# Nanobody design against the sensor histidine kinase TmoS

## The starting design

The binder is a nanobody (VHH), and the target is the sensor histidine kinase TmoS from Planctomycetia, possibly just one domain of it. All structures and changes in binding described here come from computation, not experiment.

Target: MSAIDLPMIKLPAPAPKSRRAKHEVLWVDDDPNLTAAYARRLLRRSFHVTPASDGMQGYWLTLMNRPDVIVTDLRMPRWEGQDLLECLQENQATAGIPTIVLSGYANQAKGYGLAAKNVVAVLQKPVDFKVLEAVLRRCVS

Starting design: QVQLVESGGGLVQAGGSLRLSCAASGSDLSDYVVGWYRQAPGKQRELVAAINSADNTLYADSVKGRFTLSRDNAKNTVYLQMNSLKPEDTAVYYCNVPDVENYWGQGTQVTVSS

The two are predicted to dock like this:
């Protein structure tokens, strides 16, 4: 089975935003402790983080709630970040969502970042929180 | 602190029906995406169906037309109605709320015999 063998799906109406925070971030990473730590700090900065544990969950959550920005790790057990990026680009409803790529291997990720129109930044892990917040702010301004 | 409790699983003959429930405490489910996932032995967990706060639903192709998600906000509960069950639907079914902390229930076993 291909890792990107999910069908194109008509998008539901997105959920209303702003009840918890002004900006919605989808964070795709298989490390739940890291994700929760960033999510708690970002919430105090008016960013609500929805976590996804792999690219498949990230794609479904993008379709359901259409975040303002996506943060994704490239290496994940089921779907890697590359698979997620390809699916997002193929669907016109999601292709415009700015995406930040996190990588421990920044040189590999830069190739995909340069080719993918929705990738607005590639950050090397571990990511400085001030840098992350600054990039996020540019995505939602 | 959100707690999710799945119920309604069991053993059923192929072609039969079951209704799964996901009841929550500590949070109002009407504000979130609620997802049903399943994991069969030796396989990775997969999305089955999801419902967002506007009650729009998505279904995996393998269950579309057979499974129906609904929400009862008065009971703070999401239901998965499973009809025309097949042996390949056998799995542990999990409820998920992907909020600041990604909440999962403990799962309910569904076994469909041929």
């Amino acid at each position: 089975m291909s890792a990107i063998d999910l069908p194109m799906i008509k998008l539901p109406a997105p959920a209303p935003k702003s009840r918890r925070a002004k900006h919605e971030v989808l964070w795709v990473d298989d490390d739940p402790n890291l994700t929760a730590a960033y999510a708690r700090r970002l919430l105090r900065r008016s960013f609500h983080v929805t976590p996804a544990s792999d690219g498949m969950q990230g794609y479904w959550l993008t379709l359901m709630n259409r975040p303002d920005v996506i943060v994704t790790d490239l290496r994940m057990p089921r779907w890697e970040g590359q698979d997620l990026l390809e699916c997002l680009q193929e669907n016109q409803a999601t292709a415009g969502i700015p995406t930040i790529v996190l990588s421990g291997y920044a040189n590999q990720a830069k190739g995909y970042g340069l080719a993918a129109k929705n990738v607005v930044a590639v950050l090397q892990k571990p990511v400085d929180f001030k840098v992350l917040e600054a990039v996020l702010r540019r995505c939602v301004s | 602190q959100v707690q999710l409790v799945e119920s309604g699983g069991g053993l059923v003959q192929a072609g039969g029906s079951l209704r799964l429930s996901c009841a929550a405490s500590g949070s109002d489910l009407s504000d979130y995406v609620v997802g049903w996932y399943r994991q069969a032995p030796g396989k990775q967990r997969e999305l089955v169906a999801a419902i967002n706060s506007a009650d729009n639903t998505l279904y995996a192709d393998s269950v579309k037309g057979r499974f129906t998600l609904s929400r009862d906000n008065a009971k703070n509960t999401v239901y998965l109605q499973m009809n025309s069950l097949k042996p390949e639907d056998t799995a542990v079914y999990y409820c998920n709320v992907p909020d600041v902390e990604n909440y999962w229930g403990q799962g309910t076993q569904v076994t469909v015999s041929s």

Residues are numbered sequentially along each chain, not by an antibody scheme. The nanobody covers a target helix carrying Gln57, Trp60, Leu61 and Met64, using Val33 of CDR1, Ala50, Asn52 and Leu58 of CDR2, and framework residues Tyr37 and Leu47. CDR2 also meets the target's N-terminal loop near Pro12. CDR3 lies along the target strand from His48 to Pro51 and reaches Arg40 on another helix.

Each candidate is made from the best design so far and compared with it. Replacements are always in the binder.

## CDR1 and CDR2 at the target's helix and loops

The first candidate is Y32N + L58K. In CDR1, Tyr32 rests against the target's Arg20, while Leu58 of CDR2 touches its Pro12, Trp60 and Met64. The pair is predicted to bind worse. No reliable pose emerges; a charged lysine may suit those nonpolar neighbours poorly, but either replacement could be responsible.

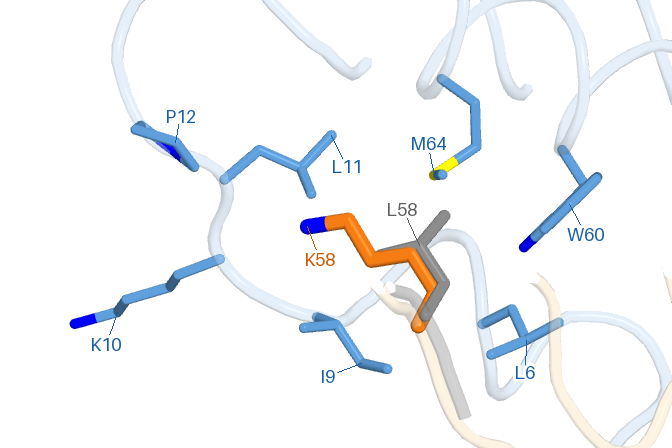
L58K near target Pro12, Trp60 and Met64, with the old side chain in gray, the new one in orange and target residues in blue. Here and below, any dashes link polar atoms that lie close in one sampled model; the text follows the consensus of the predictions, so the two can differ.

A54L enlarges a CDR2 alanine that has no consistent contact with the target. It is expected to hurt. The complex cannot be modelled with confidence, and no lost contact explains the result.

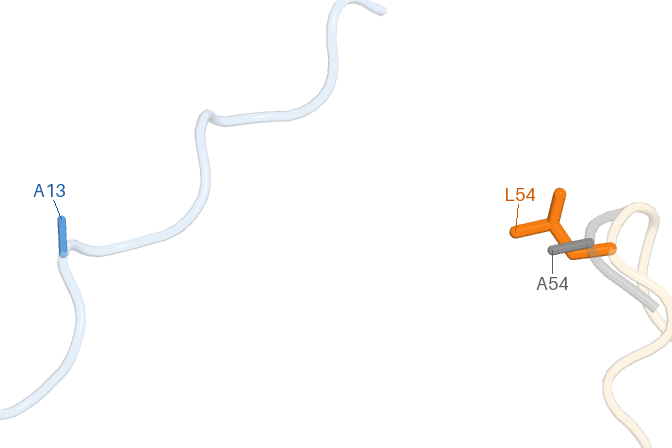
A54L beside target Ala13.

## CDR3 near Pro51 and Arg40

N102D puts a charge on the CDR3 asparagine that lies against the target's Pro51. This is predicted to be damaging. The pose is uncertain, though a carboxylate might pay a price for shedding water beside a proline ring.

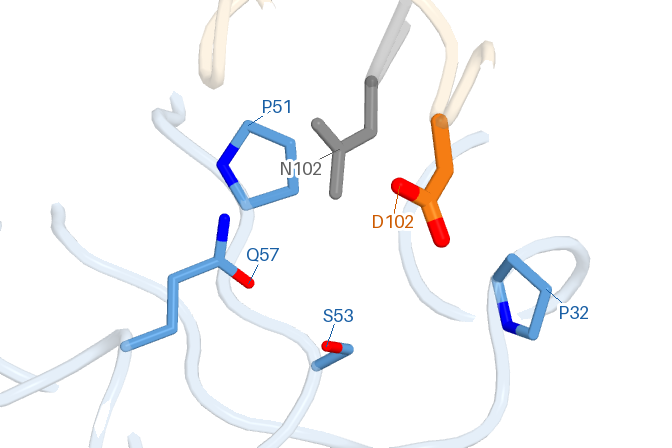
N102D, overlaid on the earlier pose, with target Pro51, Ser53 and Gln57.

Next comes E101Y, which replaces the glutamate forming a salt bridge with the target's Arg40. The candidate is predicted to bind better and becomes the best design so far. Tyr101 packs against the target's Ala36, so contact between ring and helix plausibly makes up for the lost ion pair.

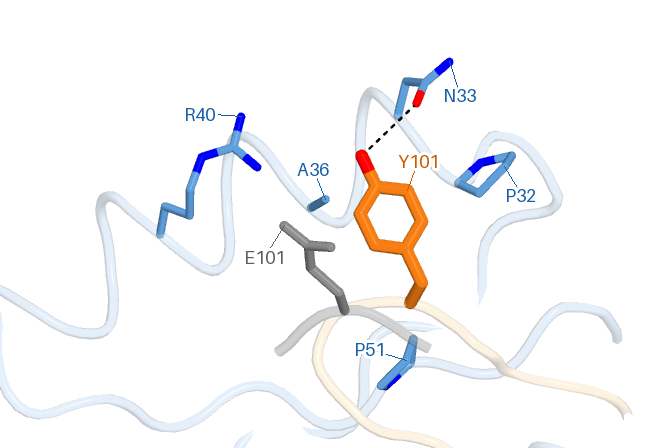
E101Y among target Ala36, Arg40 and Pro51.

Y101N exchanges that ring, with its contact on the target's Ala36, for a small amide. It is expected to hurt badly. There is no dependable pose, but asparagine offers neither tyrosine's broad surface nor a charge to pair with the target's Arg40.

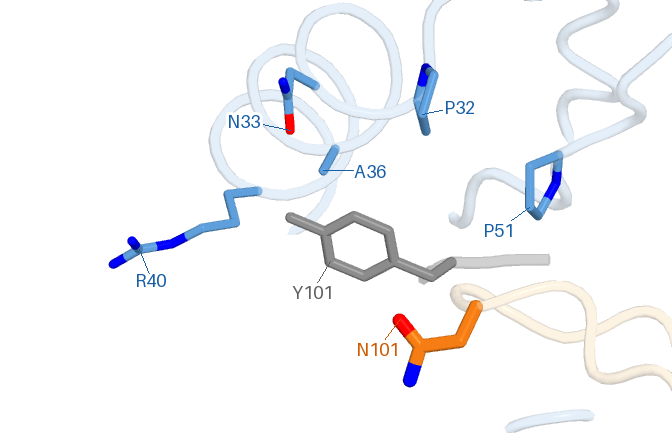
Y101N with target Ala36, Arg40 and Pro51.

## Around Trp60 and Met64

N52H + D99E alters CDR2 and CDR3 together. The binder's Asn52 packs on the target's Met64 and hydrogen-bonds to its backbone and to Asn65, while the binder's Asp99 now only grazes target Pro51. Much worse binding is predicted. The placement is unreliable; histidine may not reproduce the asparagine's hydrogen bonds, though the two effects cannot be separated.

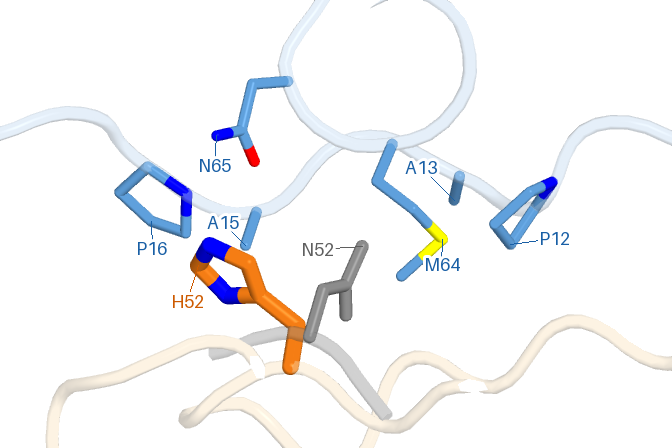
N52H near target Pro12, Met64 and Asn65.

L58S shortens the CDR2 leucine, which at this stage sits against the target's Ile9, Trp60 and Met64. The replacement is predicted to be highly damaging. No convincing complex results, probably because a small, polar serine leaves that hydrophobic patch uncovered.

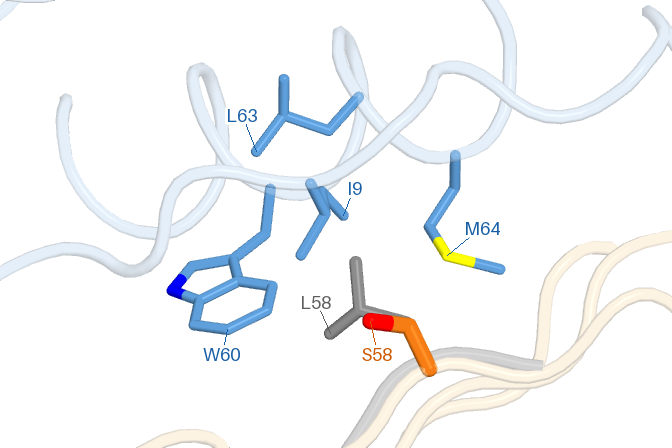
L58S, overlaid on the earlier pose, with target Ile9, Trp60 and Met64.

V33Y + A54L enlarges two side chains. Val33 in CDR1 touches the target's Leu61 and Met64, and Ala54 in CDR2 still has no steady partner. This candidate is predicted to bind far better, and both replacements are carried forward. Tyr33 keeps the valine's partners, and Leu54 reaches the target's Pro12. Elsewhere, binder Leu47 gains target Met56, binder Ala50 gains target Trp60, and binder Asp99 hydrogen-bonds to target His48.

Fuller hydrophobic packing is a likely reason. A54L alone was unfavorable in the starting design, so the gain may come from Tyr33 or depend on the combination, including the tyrosine now at position 101.

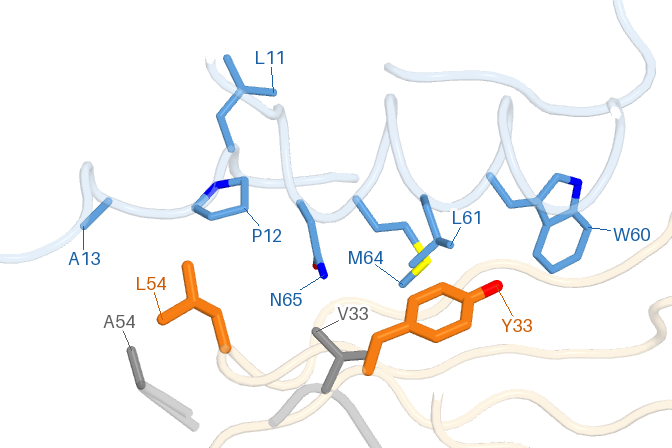
V33Y + A54L with target Pro12, Leu61 and Met64.

## CDR3 along the strand, with the neighbouring loops

In L54V + P98R, the CDR2 leucine touching the target's Pro12 is shortened, and the CDR3 proline lying on its Thr50, Pro51 and Leu61 becomes arginine. The pair is expected to hurt severely. No trustworthy pose is available. A long, charged side chain may fit badly where the compact proline sat, and valine may have too little reach.

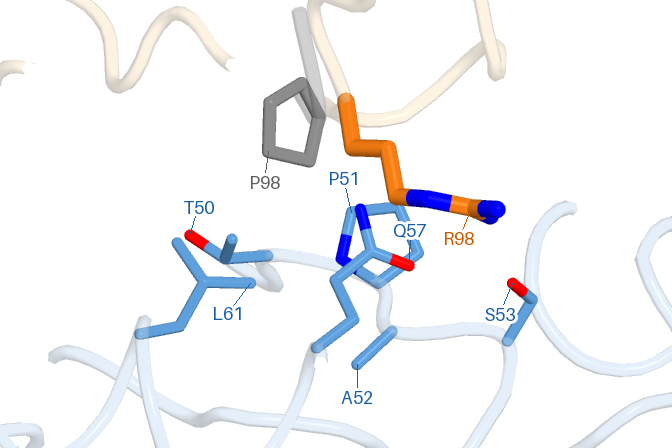
P98R, overlaid on the earlier pose, with target Thr50, Pro51 and Leu61.

Y101H changes the CDR3 tyrosine, which now both packs on the target's Ala36 and hydrogen-bonds to Arg40. The candidate is predicted to bind much worse. Its pose is unresolved, but a ring alone seems insufficient: histidine is shorter and lacks both tyrosine's hydroxyl and an acid's negative charge.

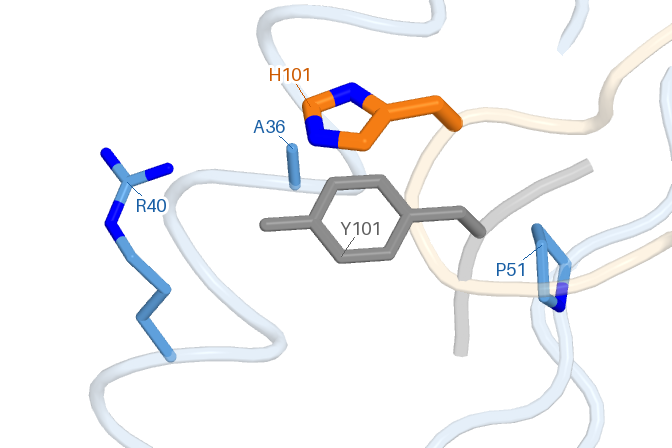
Y101H beside target Ala36, Arg40 and Pro51.

D99Q replaces the CDR3 aspartate that hydrogen-bonds to the target's His48. This is predicted to be very damaging. The binder has no well-defined position, and the longer, neutral glutamine may be unable to keep that bond.

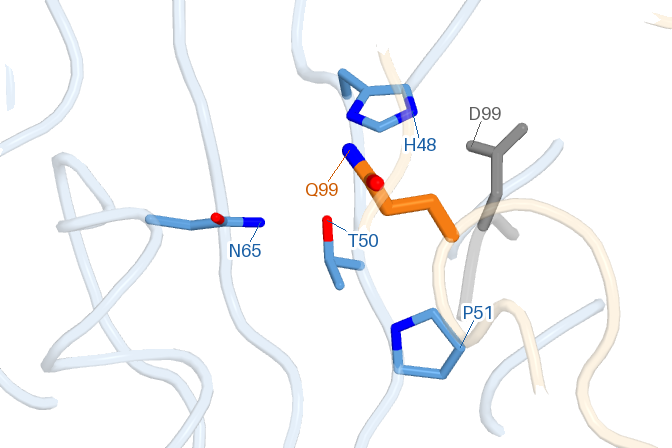
D99Q, overlaid on the earlier pose, with target His48, Thr50 and Pro51.

L58D + D99E affects the binder's leucine on target Ile9, Trp60 and Met64, and its aspartate bonded to target His48. The pair is expected to hurt greatly. Although the pose is uncertain, an acid on the hydrophobic patch is a plausible cause, given the serine result. Glutamate at 99 appears only in pairs, so its own effect is unknown.

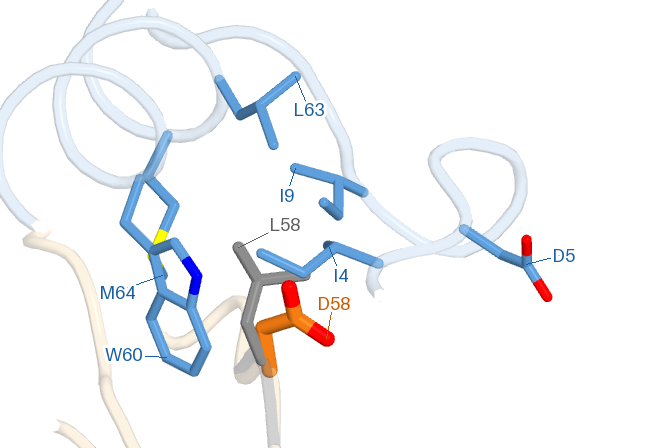
L58D, overlaid on the earlier pose, with target Ile9, Trp60 and Met64.

## CDR1 and CDR2 over Leu61 and Met64

Y33G + N52G strips away two side chains. The binder's Tyr33 covers the target's Leu61 and Met64, and its Asn52 both packs on Met64 and bonds to that residue's backbone. Predicted binding is far worse. No clear pose remains; the glycines presumably give up this cover and may also loosen the loops.

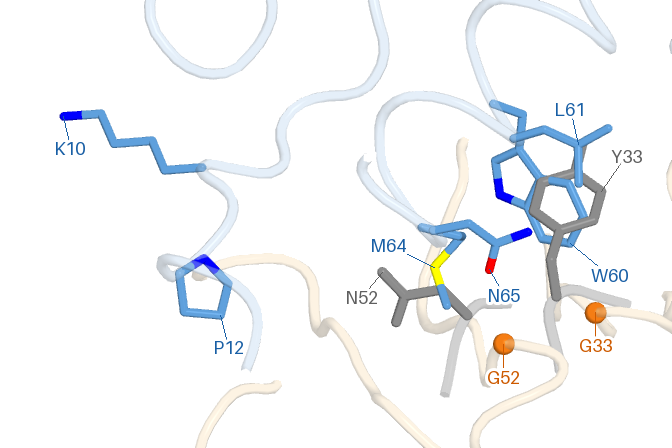
Y33G + N52G with target Trp60, Leu61 and Met64.

Y33V + L54Y returns the CDR1 tyrosine on target Leu61 and Met64 to valine, and enlarges the CDR2 leucine on target Pro12. The combination is predicted to be strongly damaging. Val33 touches the target's Trp60, Leu61 and Met64, while Tyr54 moves to its Pro14 and bonds to the Ala15 backbone.

Some contacts appear elsewhere, including a bond from binder Asn52 to target Asn65. However, binder Asp99 loses its bond to target His48, and binder Val100 loses its backbone bond to target Val49. This suggests a shift that loosens CDR3 from the strand, which either replacement could cause.

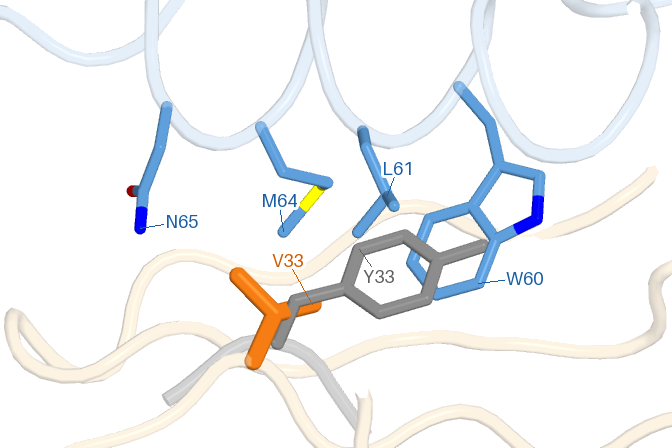
Y33V against target Trp60, Leu61 and Met64.

## CDR2 and CDR3 at the edges of the site

N56T + V100I involves a CDR2 asparagine that only brushes the target's Lys10, Leu11 and Met64, and the CDR3 valine whose backbone bonds to target Val49. The pair is predicted to be tolerated, with about the same binding, and is not kept. Thr56 skims the target's Met64, Ile100 packs on its Ala36, and binder Ala60 gains target Trp60. These modest differences may be unimportant or may cancel.

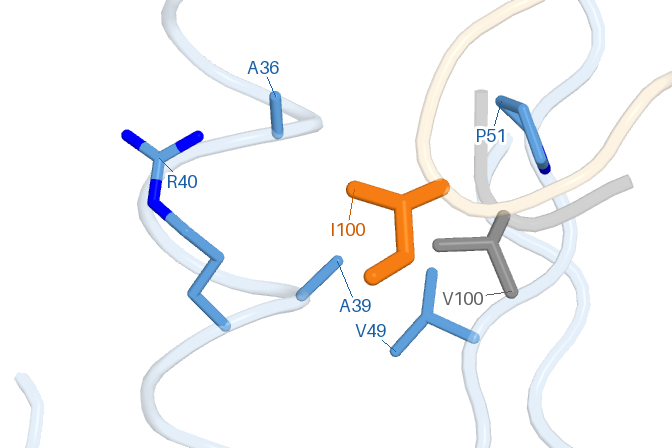
V100I among target Ala36, Arg40 and Val49.

Y59F + Y101D removes the hydroxyl from a CDR2 tyrosine that scarcely meets the target's Trp60, and replaces the CDR3 tyrosine on its Ala36 and Arg40. Together they are expected to help, and this becomes the best design so far. Phe59 stays marginal, while Asp101 forms a salt bridge with target Arg40. Binder Tyr37 gains a hydrogen bond to target Asp54, and both it and binder Leu47 pack on target Gln57, although binder Asn102 loses its bond to Gln57.

The salt bridge is a plausible contributor, but neither replacement is tested alone. The starting glutamate also paired with the target's Arg40, so side-chain length or the surrounding design may matter as well as charge.

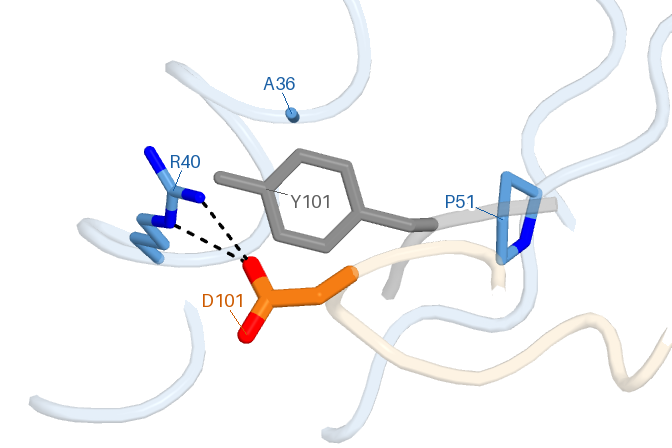
Y101D with target Ala36, Arg40 and Pro51.

L54Y + F59K changes two CDR2 residues: the leucine on the target's Leu11 and Pro12, and the phenylalanine at the fringe of its Trp60. This candidate is predicted to bind far worse. Tyr54 lies against target Ala15, and Lys59 makes little contact. Binder Asn56 and Leu58 lose target Ile9 and Pro7, respectively. Tyrosine at 54 may disturb the fit to the N-terminal loop, since both candidates carrying it fare badly, but it is never isolated.

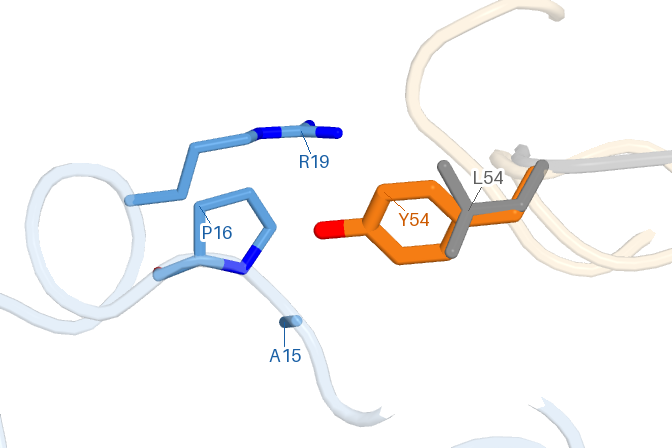
L54Y near target Ala15, Pro16 and Arg19, with the old binder overlaid on the new pose.

## What the target wants from a binder

The best design overall carries V33Y + A54L + Y59F + E101D. It is predicted to bind far better than the start, with a confidently modelled interface.

Final design: QVQLVESGGGLVQAGGSLRLSCAASGSDLSDYYVGWYRQAPGKQRELVAAINSLDNTLFADSVKGRFTLSRDNAKNTVYLQMNSLKPEDTAVYYCNVPDVDNYWGQGTQVTVSS

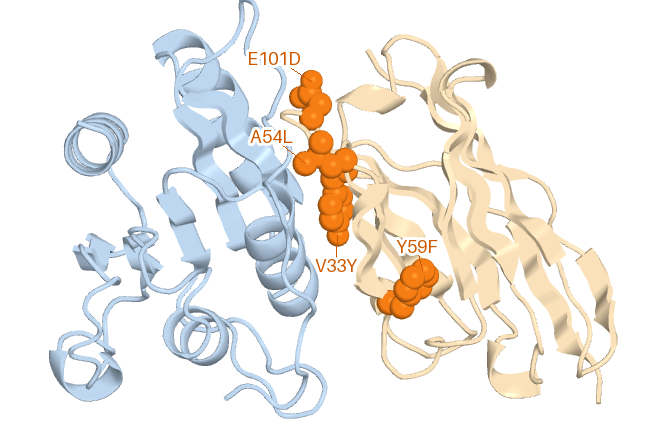
The final complex, with the target in pale blue, the binder in pale orange and side chains that differ from the start as orange spheres.

The predictions favor hydrophobic cover over the target's Trp60, Leu61 and Met64. The binder supplies it with Tyr33, Leu47, Ala50 and Leu58, and the evidence is most direct for Leu58. Leucine at binder position 54 reaches the target's Leu11 and Pro12, but is favored only in designs that also have Tyr33.

Around that core, the best models keep specific polar pairings: binder Asn52 with the target's Met64 backbone, binder Tyr37 and Asn96 with target Gln57, and binder Asp99 with target His48. Binder Pro98 and the Val100 backbone hold CDR3 along the target strand. Facing target Arg40, position 101 does well with tyrosine, or with aspartate alongside Phe59.

The predictions argue against polar or charged residues at binder position 58, glutamine at 99, asparagine or histidine at 101, and aspartate at 102. Tyrosine at 54, arginine at 98, histidine at 52 and glycines at 33 and 52 also look unfavorable, although that evidence comes only from paired replacements.